# Fitting an antibody Fv to the heme-degrading monooxygenase IsdG

IsdG is a bacterial enzyme that breaks down heme to release iron. The target here comes from the Terrabacteria group, and its site combines strand residues with neighbouring helices and loops, offering both hydrophobic and charged side chains.

Target sequence: MSVVKINAISVPEGAGPELEKRFAARKHAVDQEPGFEGFQLLRPTAGEDRYFVVTTWASEEDFQRWRDGRMPAAHAAEQGGRPAPVATGADLLEFEVVDLG

Starting Fv: VH: QVQLQESGPGLVKPSQTLSLTCSFSGFNLNNMNVIAGWIRQPSGKGLEWLAHIGANGSANYNPSLKSRLTISKDTSKNQVSLKITSVTAADTAVYFCAREHPYLDVIESWGQGTLVTVSS VL: DIQMTQSTSSLSASVGDRVTITCRASQSIDSDLNWYQQKPGKAVKLLIYWAKYLHSGVPSRFSGSGSGTDYTLTISSLQQEDFATYFCQQSYSDYRTFGQGTKLEIK

Computed backbone of the complex, before any changes:
Amino acid sequence: MSVVKINAISVPEGAGPELEKRFAARKHAVDQEPGFEGFQLLRPTAGEDRYFVVTTWASEEDFQRWRDGRMPAAHAAEQGGRPAPVATGADLLEFEVVDLG
Amino acid sequence: QVQLQESGPGLVKPSQTLSLTCSFSGFNLNNMNVIAGWIRQPSGKGLEWLAHIGANGSANYNPSLKSRLTISKDTSKNQVSLKITSVTAADTAVYFCAREHPYLDVIESWGQGTLVTVSS
Amino acid sequence: DIQMTQSTSSLSASVGDRVTITCRASQSIDSDLNWYQQKPGKAVKLLIYWAKYLHSGVPSRFSGSGSGTDYTLTISSLQQEDFATYFCQQSYSDYRTFGQGTKLEIK
């Protein structure tokens, strides 16, 4: 069952474009991550003031394997310096993707 | 709130290995990637960054100290540890545990620090 | 290795003064520069990141500027609680480097 992990980032007023620029300069280094399915950076427009880093994984087990050090750090860095999709406890939102048929 | 608490030996003899542990409270390392690290400050001197360890266990080290440093993470104990081999009096310092923001590249949380003295 | 230099180790000032603290990198660091405040007995505080963005809860009298190799922290009207040691720190590399610190003291 696919899972979605969202890291909410609080940025100071006016720092949003700089955050987006820094993410744009970082290549997504996940082609070789087992079970990784996608990455999005979401800009808040209404109802939420924080940016969301959204990662999708084929399973909770694939996410946990990556989190706990299954992939070599040197391999991830070699692929363009994309920061690992990482969330902190207070700002991590976790979801299962429901199969609606 | 996230809290970081250092634990260390207080006193270490020269040539021994210094071992430090940082305990986290306010969240669980098992559920999260954490970029955590160590900074030290000798008495009356500046801050010296030592190492950090990130999401997939990747670690980066201060280049001038790298051969003597090992950082590790134990998510079952909610702890990050640092070892410094072959210590000398120059390793006497207050040692801080710190948490780095994975996307902002800043040190956002610091522990209170623990003094380690290297003395014969 | 990237070295960070704060050429002034201590600075005396009075409440109400405008104070500027400088930091120089040994190479261009593309504004990957942070400022921290240290007081005895207190946790170290993040003030400014990415050279100029104020961390949440930091008073607006603090500001940062600079680019390339040269960066400054400015306190526009010094308050009693601002007497502390200030450190710059680069995050351009995969390791981190601090400046030596600048101690701000009451004149």

Every structure and binding outcome described here is predicted by computation, not measured. Numbering is sequential along each chain. Antibody residues are always marked heavy or light, and all others belong to the target.

At the start, CDR-H3 sets heavy Tyr103 against Asn7, Ile9, Phe23 and Val53, while heavy His101 and heavy Leu104 also meet Ile9. Light-chain aromatics lie along the stretch from Pro12 to Arg22. Light Asp32 forms a salt bridge with Arg22, and heavy Asp105 forms another with Arg26. Each step applies swaps to the baseline, the best design so far, and is compared with it.

## 1. Heavy Ala55→Trp/light Trp50→Leu

Heavy Ala55, in CDR-H2, grazes Trp66, Arg67 and Asp68, while light Trp50, in CDR-L2, rests on Glu18, Leu19 and Arg22. The swaps bring a large predicted loss and are dropped. The Fv can no longer be placed reliably. Leucine may cover the helix too sparsely, or the new tryptophan may not fit.

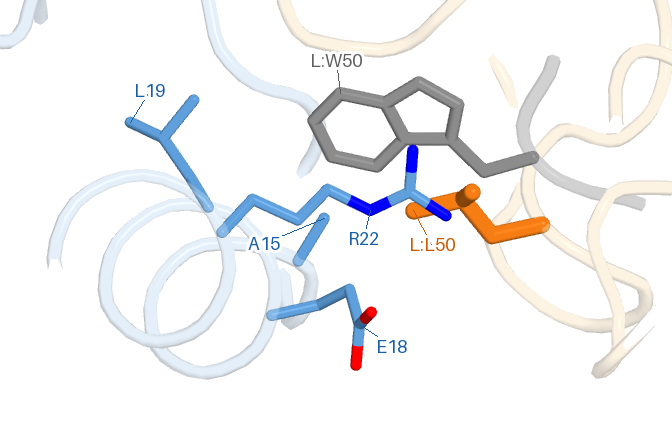
Light Trp50→Leu beside Ala15, Glu18, Leu19 and Arg22, with the old side chain gray, the new one orange and target residues blue. These views use one predicted model apiece and draw its polar contacts as dashes; the text goes by what most predictions agree on, which may be fewer bonds.

## 2. Heavy Met32→Pro/light Tyr53→Trp

Heavy Met32, in CDR-H1, touches Leu92, and light Tyr53, in CDR-L2, lies against Ala15 and Glu18. The variant comes out ahead in the prediction and becomes the baseline. Proline nestles among Phe63, Trp66, Arg67 and Leu92, while tryptophan covers Pro12, Gly14 and Ala15. A compact ring plausibly suits the hydrophobic cluster and a broad one the exposed loop, though their contributions are not separated.

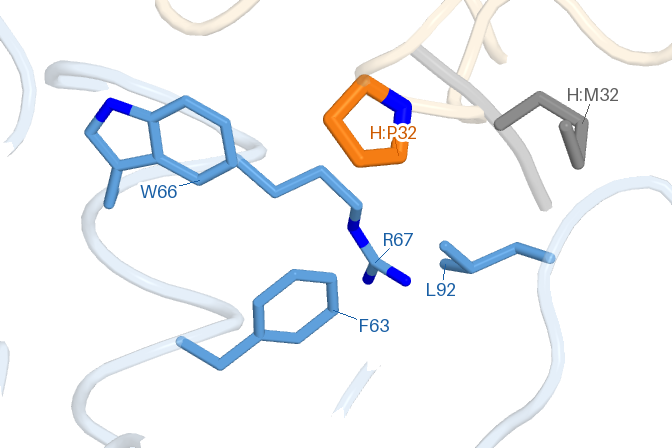
Heavy Met32→Pro among Phe63, Trp66, Arg67 and Leu92, with the old binder laid onto the new pose.

## 3. Heavy Asn56→Asp/light Asp30→Glu/light Tyr49→Thr

Heavy Asn56, in CDR-H2, leans on Trp66 and shares a backbone hydrogen bond with Arg67. Light Asp30, in CDR-L1, skims Arg22, and the framework's light Tyr49 covers Pro12. Predicted affinity is lower, so the baseline stands. The pose shifts, all three new residues make only faint contact, and heavy Pro102 loses its backbone bond to Arg26. Looser packing at Trp66 and Pro12 may be responsible.

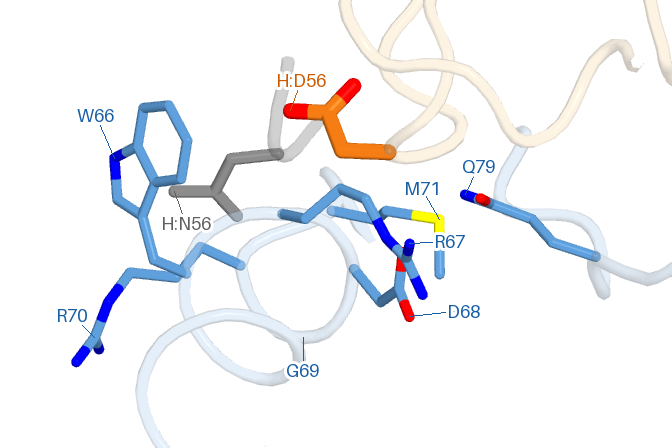
Heavy Asn56→Asp near the target segment from Trp66 to Met71.

## 4. Heavy Asp105→Ala/light Trp53→Tyr

Heavy Asp105 pairs with Arg26, and light Trp53 spans Pro12, Gly14 and Ala15. This variant is expected to be a weaker binder and is set aside. Alanine finds no lasting partner, and tyrosine keeps Pro12 and Ala15 but misses Gly14. Reduced coverage of the loop is a plausible cause, although this step cannot distinguish it from the missing salt bridge.

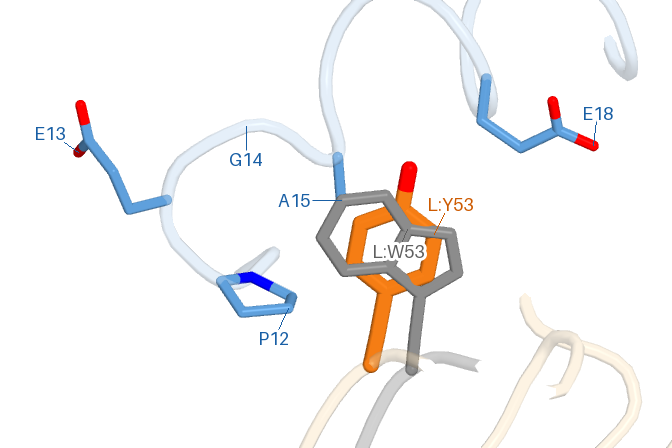
Light Trp53→Tyr beside Pro12, Gly14, Ala15 and Glu18.

## 5. Heavy Asn30→Leu/heavy Pro102→Lys

Heavy Asn30, in CDR-H1, only brushes Arg67, while heavy Pro102, in CDR-H3, bonds through its backbone to Arg26. The prediction is essentially unchanged, and neither swap is kept. Leucine settles against Arg67 and Val86, and heavy Asn31 reaches Leu92, but lysine merely skims Arg26 and Trp66. The added packing may offset the lost hydrogen bond.

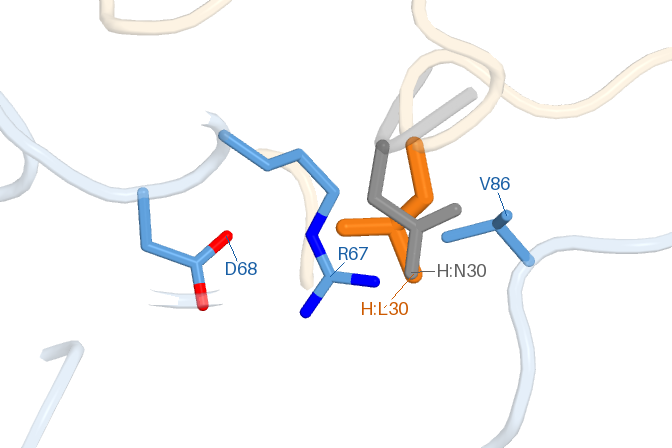
Heavy Asn30→Leu with Arg67, Asp68 and Val86.

## 6. Heavy Ala55→Val/heavy Gly57→Tyr

In CDR-H2, heavy Ala55 now rests on Trp66, and heavy Gly57 has no consistent contact. The result is a predicted gain, and both swaps enter the baseline. Valine meets Trp66 and Arg67, while tyrosine lies across Arg70, Met71 and Pro72. Heavy Asn56 trades its Trp66 contact for a hydrogen bond to the Gly69 backbone. The newly covered loop surface probably outweighs a close approach of like charges between heavy Asp74 and Glu78.

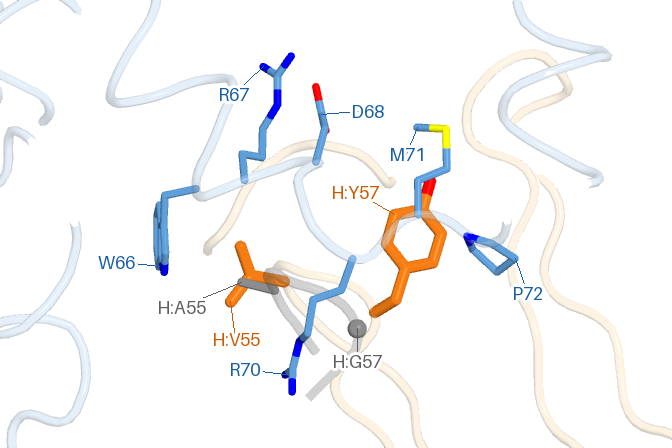
Heavy Ala55→Val/heavy Gly57→Tyr with Trp66, Arg67, Arg70, Met71 and Pro72.

## 7. Heavy Asn30→Thr/heavy Arg99→Tyr

Heavy Asn30 lies against Arg67, and heavy Arg99, in CDR-H3, forms a salt bridge with Asp91. By the model, the variant is less likely to bind, and it is dropped. Threonine hardly reaches Arg67, and tyrosine just grazes Ala90. As the pose moves, heavy Asn31 bonds to the Ala90 backbone, but hydrogen bonds to Asn7 and Gly69 disappear. Losing the charge pair may unsettle the neighbouring loops.

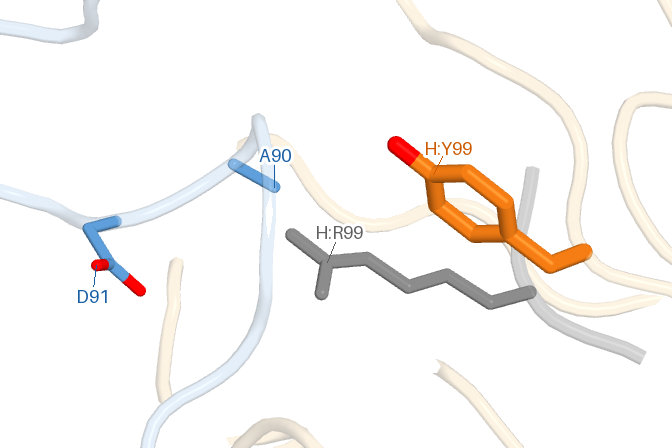
Heavy Arg99→Tyr beside Ala90 and Asp91.

## 8. Heavy Asn33→Ser/heavy Val55→Ala

Heavy Asn33, in CDR-H1, both touches and hydrogen-bonds to Asn7, while heavy Val55 contacts Trp66 and Arg67. The variant comes out level in the prediction, leaving the baseline in place. Serine preserves the Asn7 bond and alanine still meets Trp66. Heavy Asn56 regains Trp66, and heavy Tyr103 adds a backbone bond to Arg26, perhaps compensating for the smaller side chains.

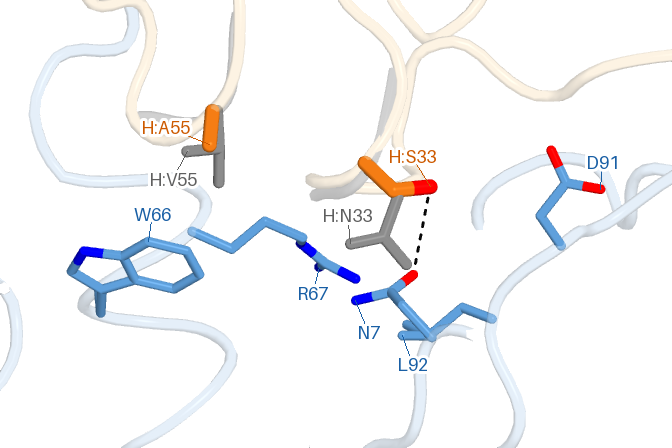
Heavy Asn33→Ser/heavy Val55→Ala with Asn7, Trp66 and Arg67.

## 9. Heavy Pro32→Met/heavy Tyr57→Gly

Heavy Pro32 sits among Phe63, Trp66 and Leu92, and heavy Tyr57 covers Arg70, Met71 and Pro72. Restoring the starting residues lowers predicted affinity, so the baseline holds. Methionine keeps proline's partners and adds Lys5, but glycine only skirts Arg67 and Arg70. Heavy Asn56 gains packing yet loses its hydrogen bonds to Arg67 and Gly69. The contacts suggest a weakened hold by CDR-H2, though neither swap is isolated.

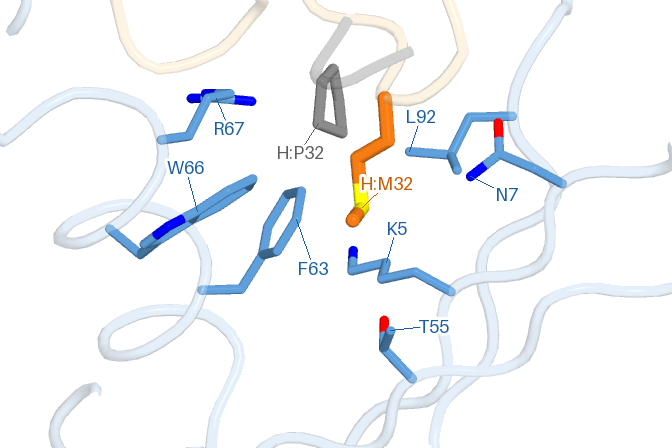
Heavy Pro32→Met with Lys5, Phe63, Trp66 and Leu92.

## 10. Heavy Phe27→Ile/heavy Asn56→Pro/light Asp30→Ala

Heavy Asn56 hydrogen-bonds to the backbone at Arg67, Gly69 and Arg70. Heavy Phe27, in CDR-H1, grazes Ala87 and Asp91, as light Asp30 does Lys21 and Arg22. The variant comes out behind in the prediction and is discarded. The pose shifts, and all three replacements touch only lightly. Proline has neither a backbone NH nor a side-chain amide, which likely explains the vanished bonds.

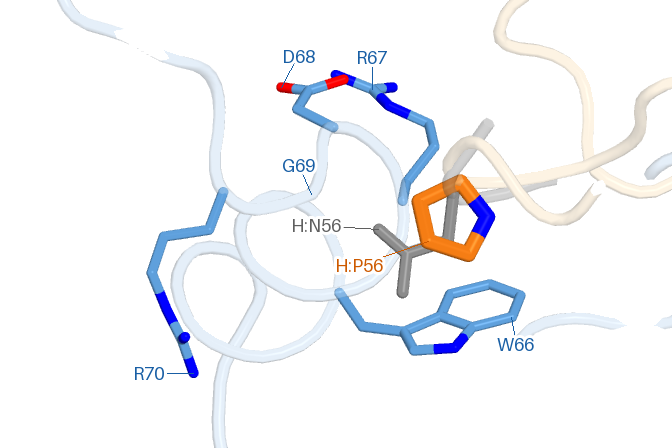
Heavy Asn56→Pro along the target segment from Trp66 to Arg70.

## 11. Heavy Pro32→Met/heavy Tyr57→Asn/light Ser31→Thr

Heavy Pro32 contacts Phe63, Trp66 and Leu92, heavy Tyr57 spans Arg70 to Pro72, and light Ser31, in CDR-L1, bonds through its backbone to Arg22. A predicted loss follows, and nothing is carried forward. Methionine retains the same partners, asparagine bonds to the Asp68 backbone, and threonine adds a bond to Arg22. These polar contacts, which compete with water, may be poor substitutes for tyrosine's surface or proline's rigidity.

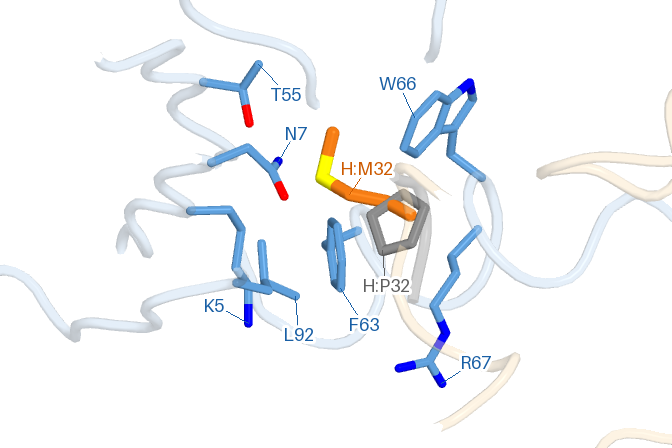
Heavy Pro32→Met amid Phe63, Trp66, Arg67 and Leu92.

## 12. Heavy Asn28→Ser/heavy Asn33→Ala/heavy Pro102→Lys

Heavy Asn28, in CDR-H1, brushes Pro85 and Ala87, heavy Asn33 bonds to Asn7, and the heavy Pro102 backbone bonds to Arg26. This variant is expected to be a stronger binder and becomes the baseline. Serine stays peripheral, and lysine keeps the backbone bond. Alanine largely withdraws from Asn7, and heavy Asn31 takes over the hydrogen bonding. CDR-H1 may sit more comfortably, but the contacts do not clearly explain the gain.

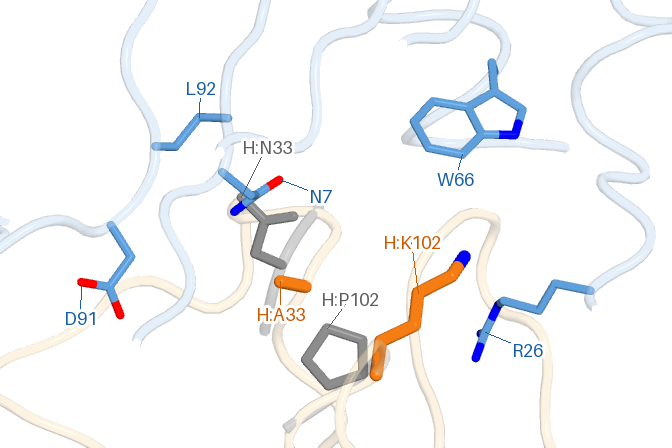
Heavy Asn33→Ala/heavy Pro102→Lys with Asn7, Arg26 and Trp66.

## 13. Heavy Ser28→Ile/heavy Leu104→Tyr

Heavy Ser28 skims Ala87, while heavy Leu104, in CDR-H3, presses on Ile9. Predicted affinity falls, and the baseline is retained. Isoleucine grazes Arg82, and tyrosine leaves Ile9 to meet Leu19 and bond to the Ser10 backbone. CDR-H1 gains bonds to Asp68 and Ala90, but light Trp53 loses Pro12. The bulkier tyrosine may disturb nonpolar packing that is worth more than the new bonds.

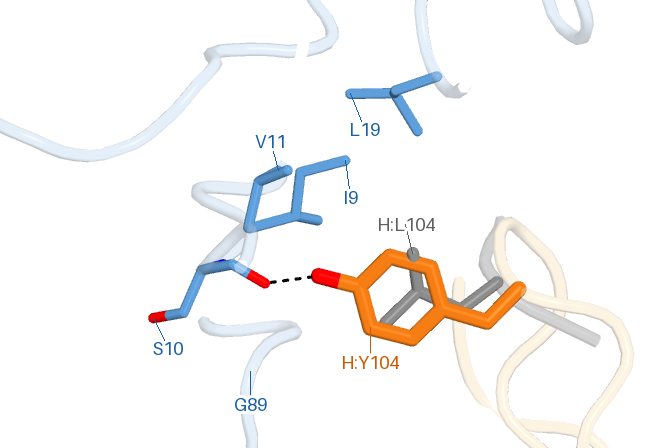
Heavy Leu104→Tyr beside Ile9, Ser10, Val11 and Leu19.

## 14. Heavy Leu104→Thr/light Asp30→Phe/light Trp50→Glu

Heavy Leu104 contacts Ile9, light Asp30 lies at the edge of Arg22, and light Trp50 covers Glu18, Leu19 and Arg22. By the model, the variant is far less likely to bind, and it is rejected. No dependable pose emerges. Glutamate would remove an aromatic face and put negative charge near Glu18. As in step 1, losing light Trp50 is a suspect, but other swaps accompany it both times.

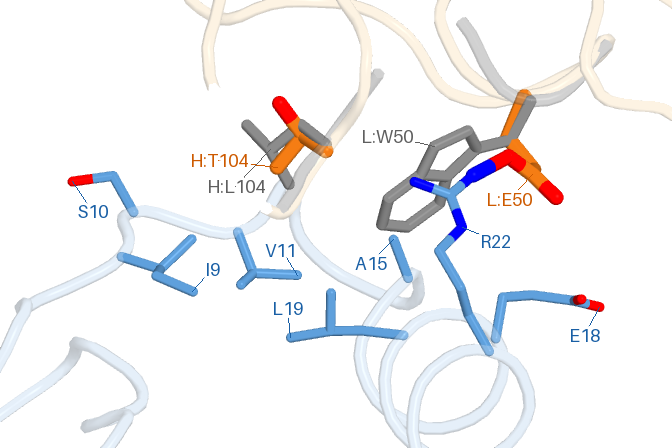
Heavy Leu104→Thr/light Trp50→Glu with Ile9, Glu18, Leu19 and Arg22.

## 15. Heavy Asp105→Leu/light Asp30→Ser

Heavy Asp105 makes its salt bridge with Arg26, and light Asp30 scarcely meets Arg22. Predicted affinity is about the same, so the baseline stays. Leucine has no stable contact, serine remains marginal, and heavy Lys102 loses its backbone bond to Arg26. The salt bridge seems to contribute little, perhaps because its attraction is offset by the cost of shedding water.

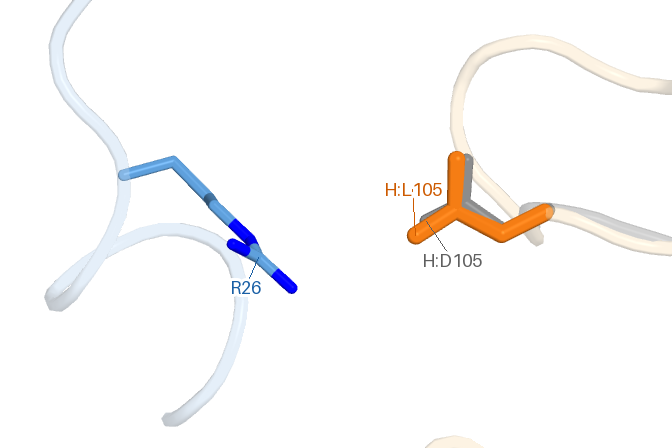
Heavy Asp105→Leu beside Arg26.

## 16. Heavy Tyr57→Gly/light Asp30→Gly

In this baseline heavy Tyr57 rests on Asp68 and Met71, while light Asp30 still grazes Arg22. The variant falls behind in the prediction and is not kept. Both glycines make only slight contact, although heavy Asn56 gains packing against Trp66 and Arg67. Since light Asp30 was replaced without evident cost in step 15, the missing tyrosine ring is the likelier cause.

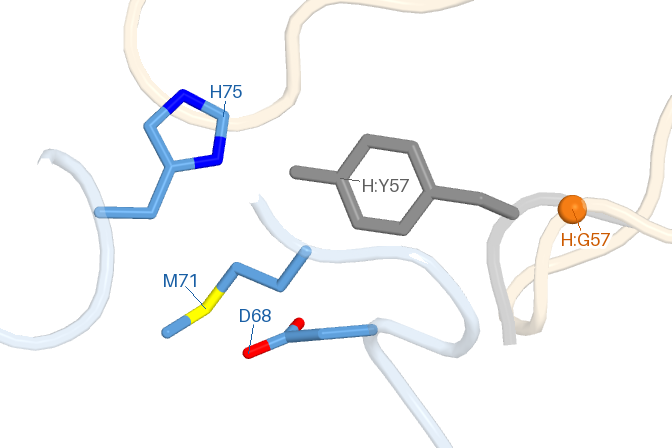
Heavy Tyr57→Gly with Asp68, Met71 and His75.

## 17. Heavy Lys102→His/heavy Asp105→Gly

Both residues engage Arg26, heavy Lys102 through its backbone and heavy Asp105 through its charge. The prediction shows no clear change, and the baseline remains. Histidine hydrogen-bonds to Arg26, while glycine makes no lasting contact. Together with step 15, this suggests that the salt bridge is dispensable and that the loss in step 4 owed more to light Trp53→Tyr.

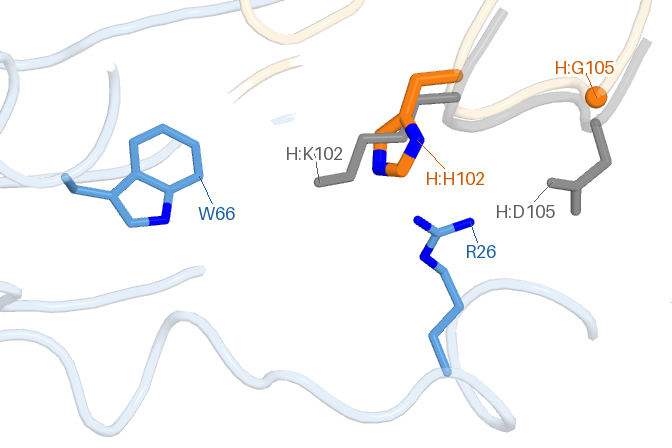
Heavy Lys102→His/heavy Asp105→Gly with Arg26 and Trp66.

## The resulting design

The best design is the baseline set in step 12, which comes out far ahead of the start in the prediction and has a confidently modelled interface. It carries heavy Met32→Pro/light Tyr53→Trp from step 2, heavy Ala55→Val/heavy Gly57→Tyr from step 6, and heavy Asn28→Ser/heavy Asn33→Ala/heavy Pro102→Lys from step 12.

Final Fv: VH: QVQLQESGPGLVKPSQTLSLTCSFSGFSLNNPAVIAGWIRQPSGKGLEWLAHIGVNYSANYNPSLKSRLTISKDTSKNQVSLKITSVTAADTAVYFCAREHKYLDVIESWGQGTLVTVSS VL: DIQMTQSTSSLSASVGDRVTITCRASQSIDSDLNWYQQKPGKAVKLLIYWAKWLHSGVPSRFSGSGSGTDYTLTISSLQQEDFATYFCQQSYSDYRTFGQGTKLEIK

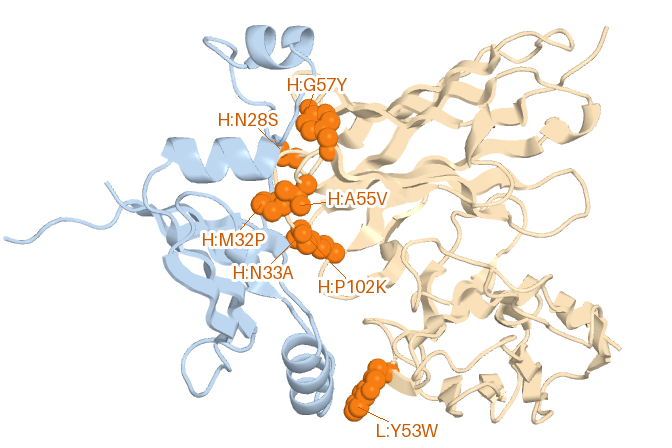
The whole final complex, with the target pale blue, the binder pale orange and side chains that differ from the start as orange spheres.

## What IsdG asks of a binder

The predictions favor a hydrophobic centre flanked by broad aromatic rings, although grouped swaps make each residue's share an inference. At the centre, heavy Leu104 offers Ile9 an aliphatic partner, alongside heavy His101 and heavy Tyr103, which were never varied. On one flank, light Trp50 covers the helix from Glu18 to Arg22, and light Tyr49 and light Trp53 cover the Pro12 loop. On the other, compact heavy Pro32 fits against Phe63, Trp66 and Leu92, alanine or valine suits heavy position 55, and heavy Tyr57 reaches Met71.

Among polar residues, the predictions favor keeping heavy Asn56 at the Arg67 backbone and a positive heavy Arg99 near Asp91. Heavy positions 102 and 105, beside Arg26, appear tolerant.

They disfavor shrinking the flanking aromatics, putting tryptophan at heavy position 55 or proline or aspartate at heavy position 56, and replacing heavy Leu104 with tyrosine or threonine. Variants that exchange established packing at heavy positions 57 or 104 for extra hydrogen bonds are expected to bind more weakly.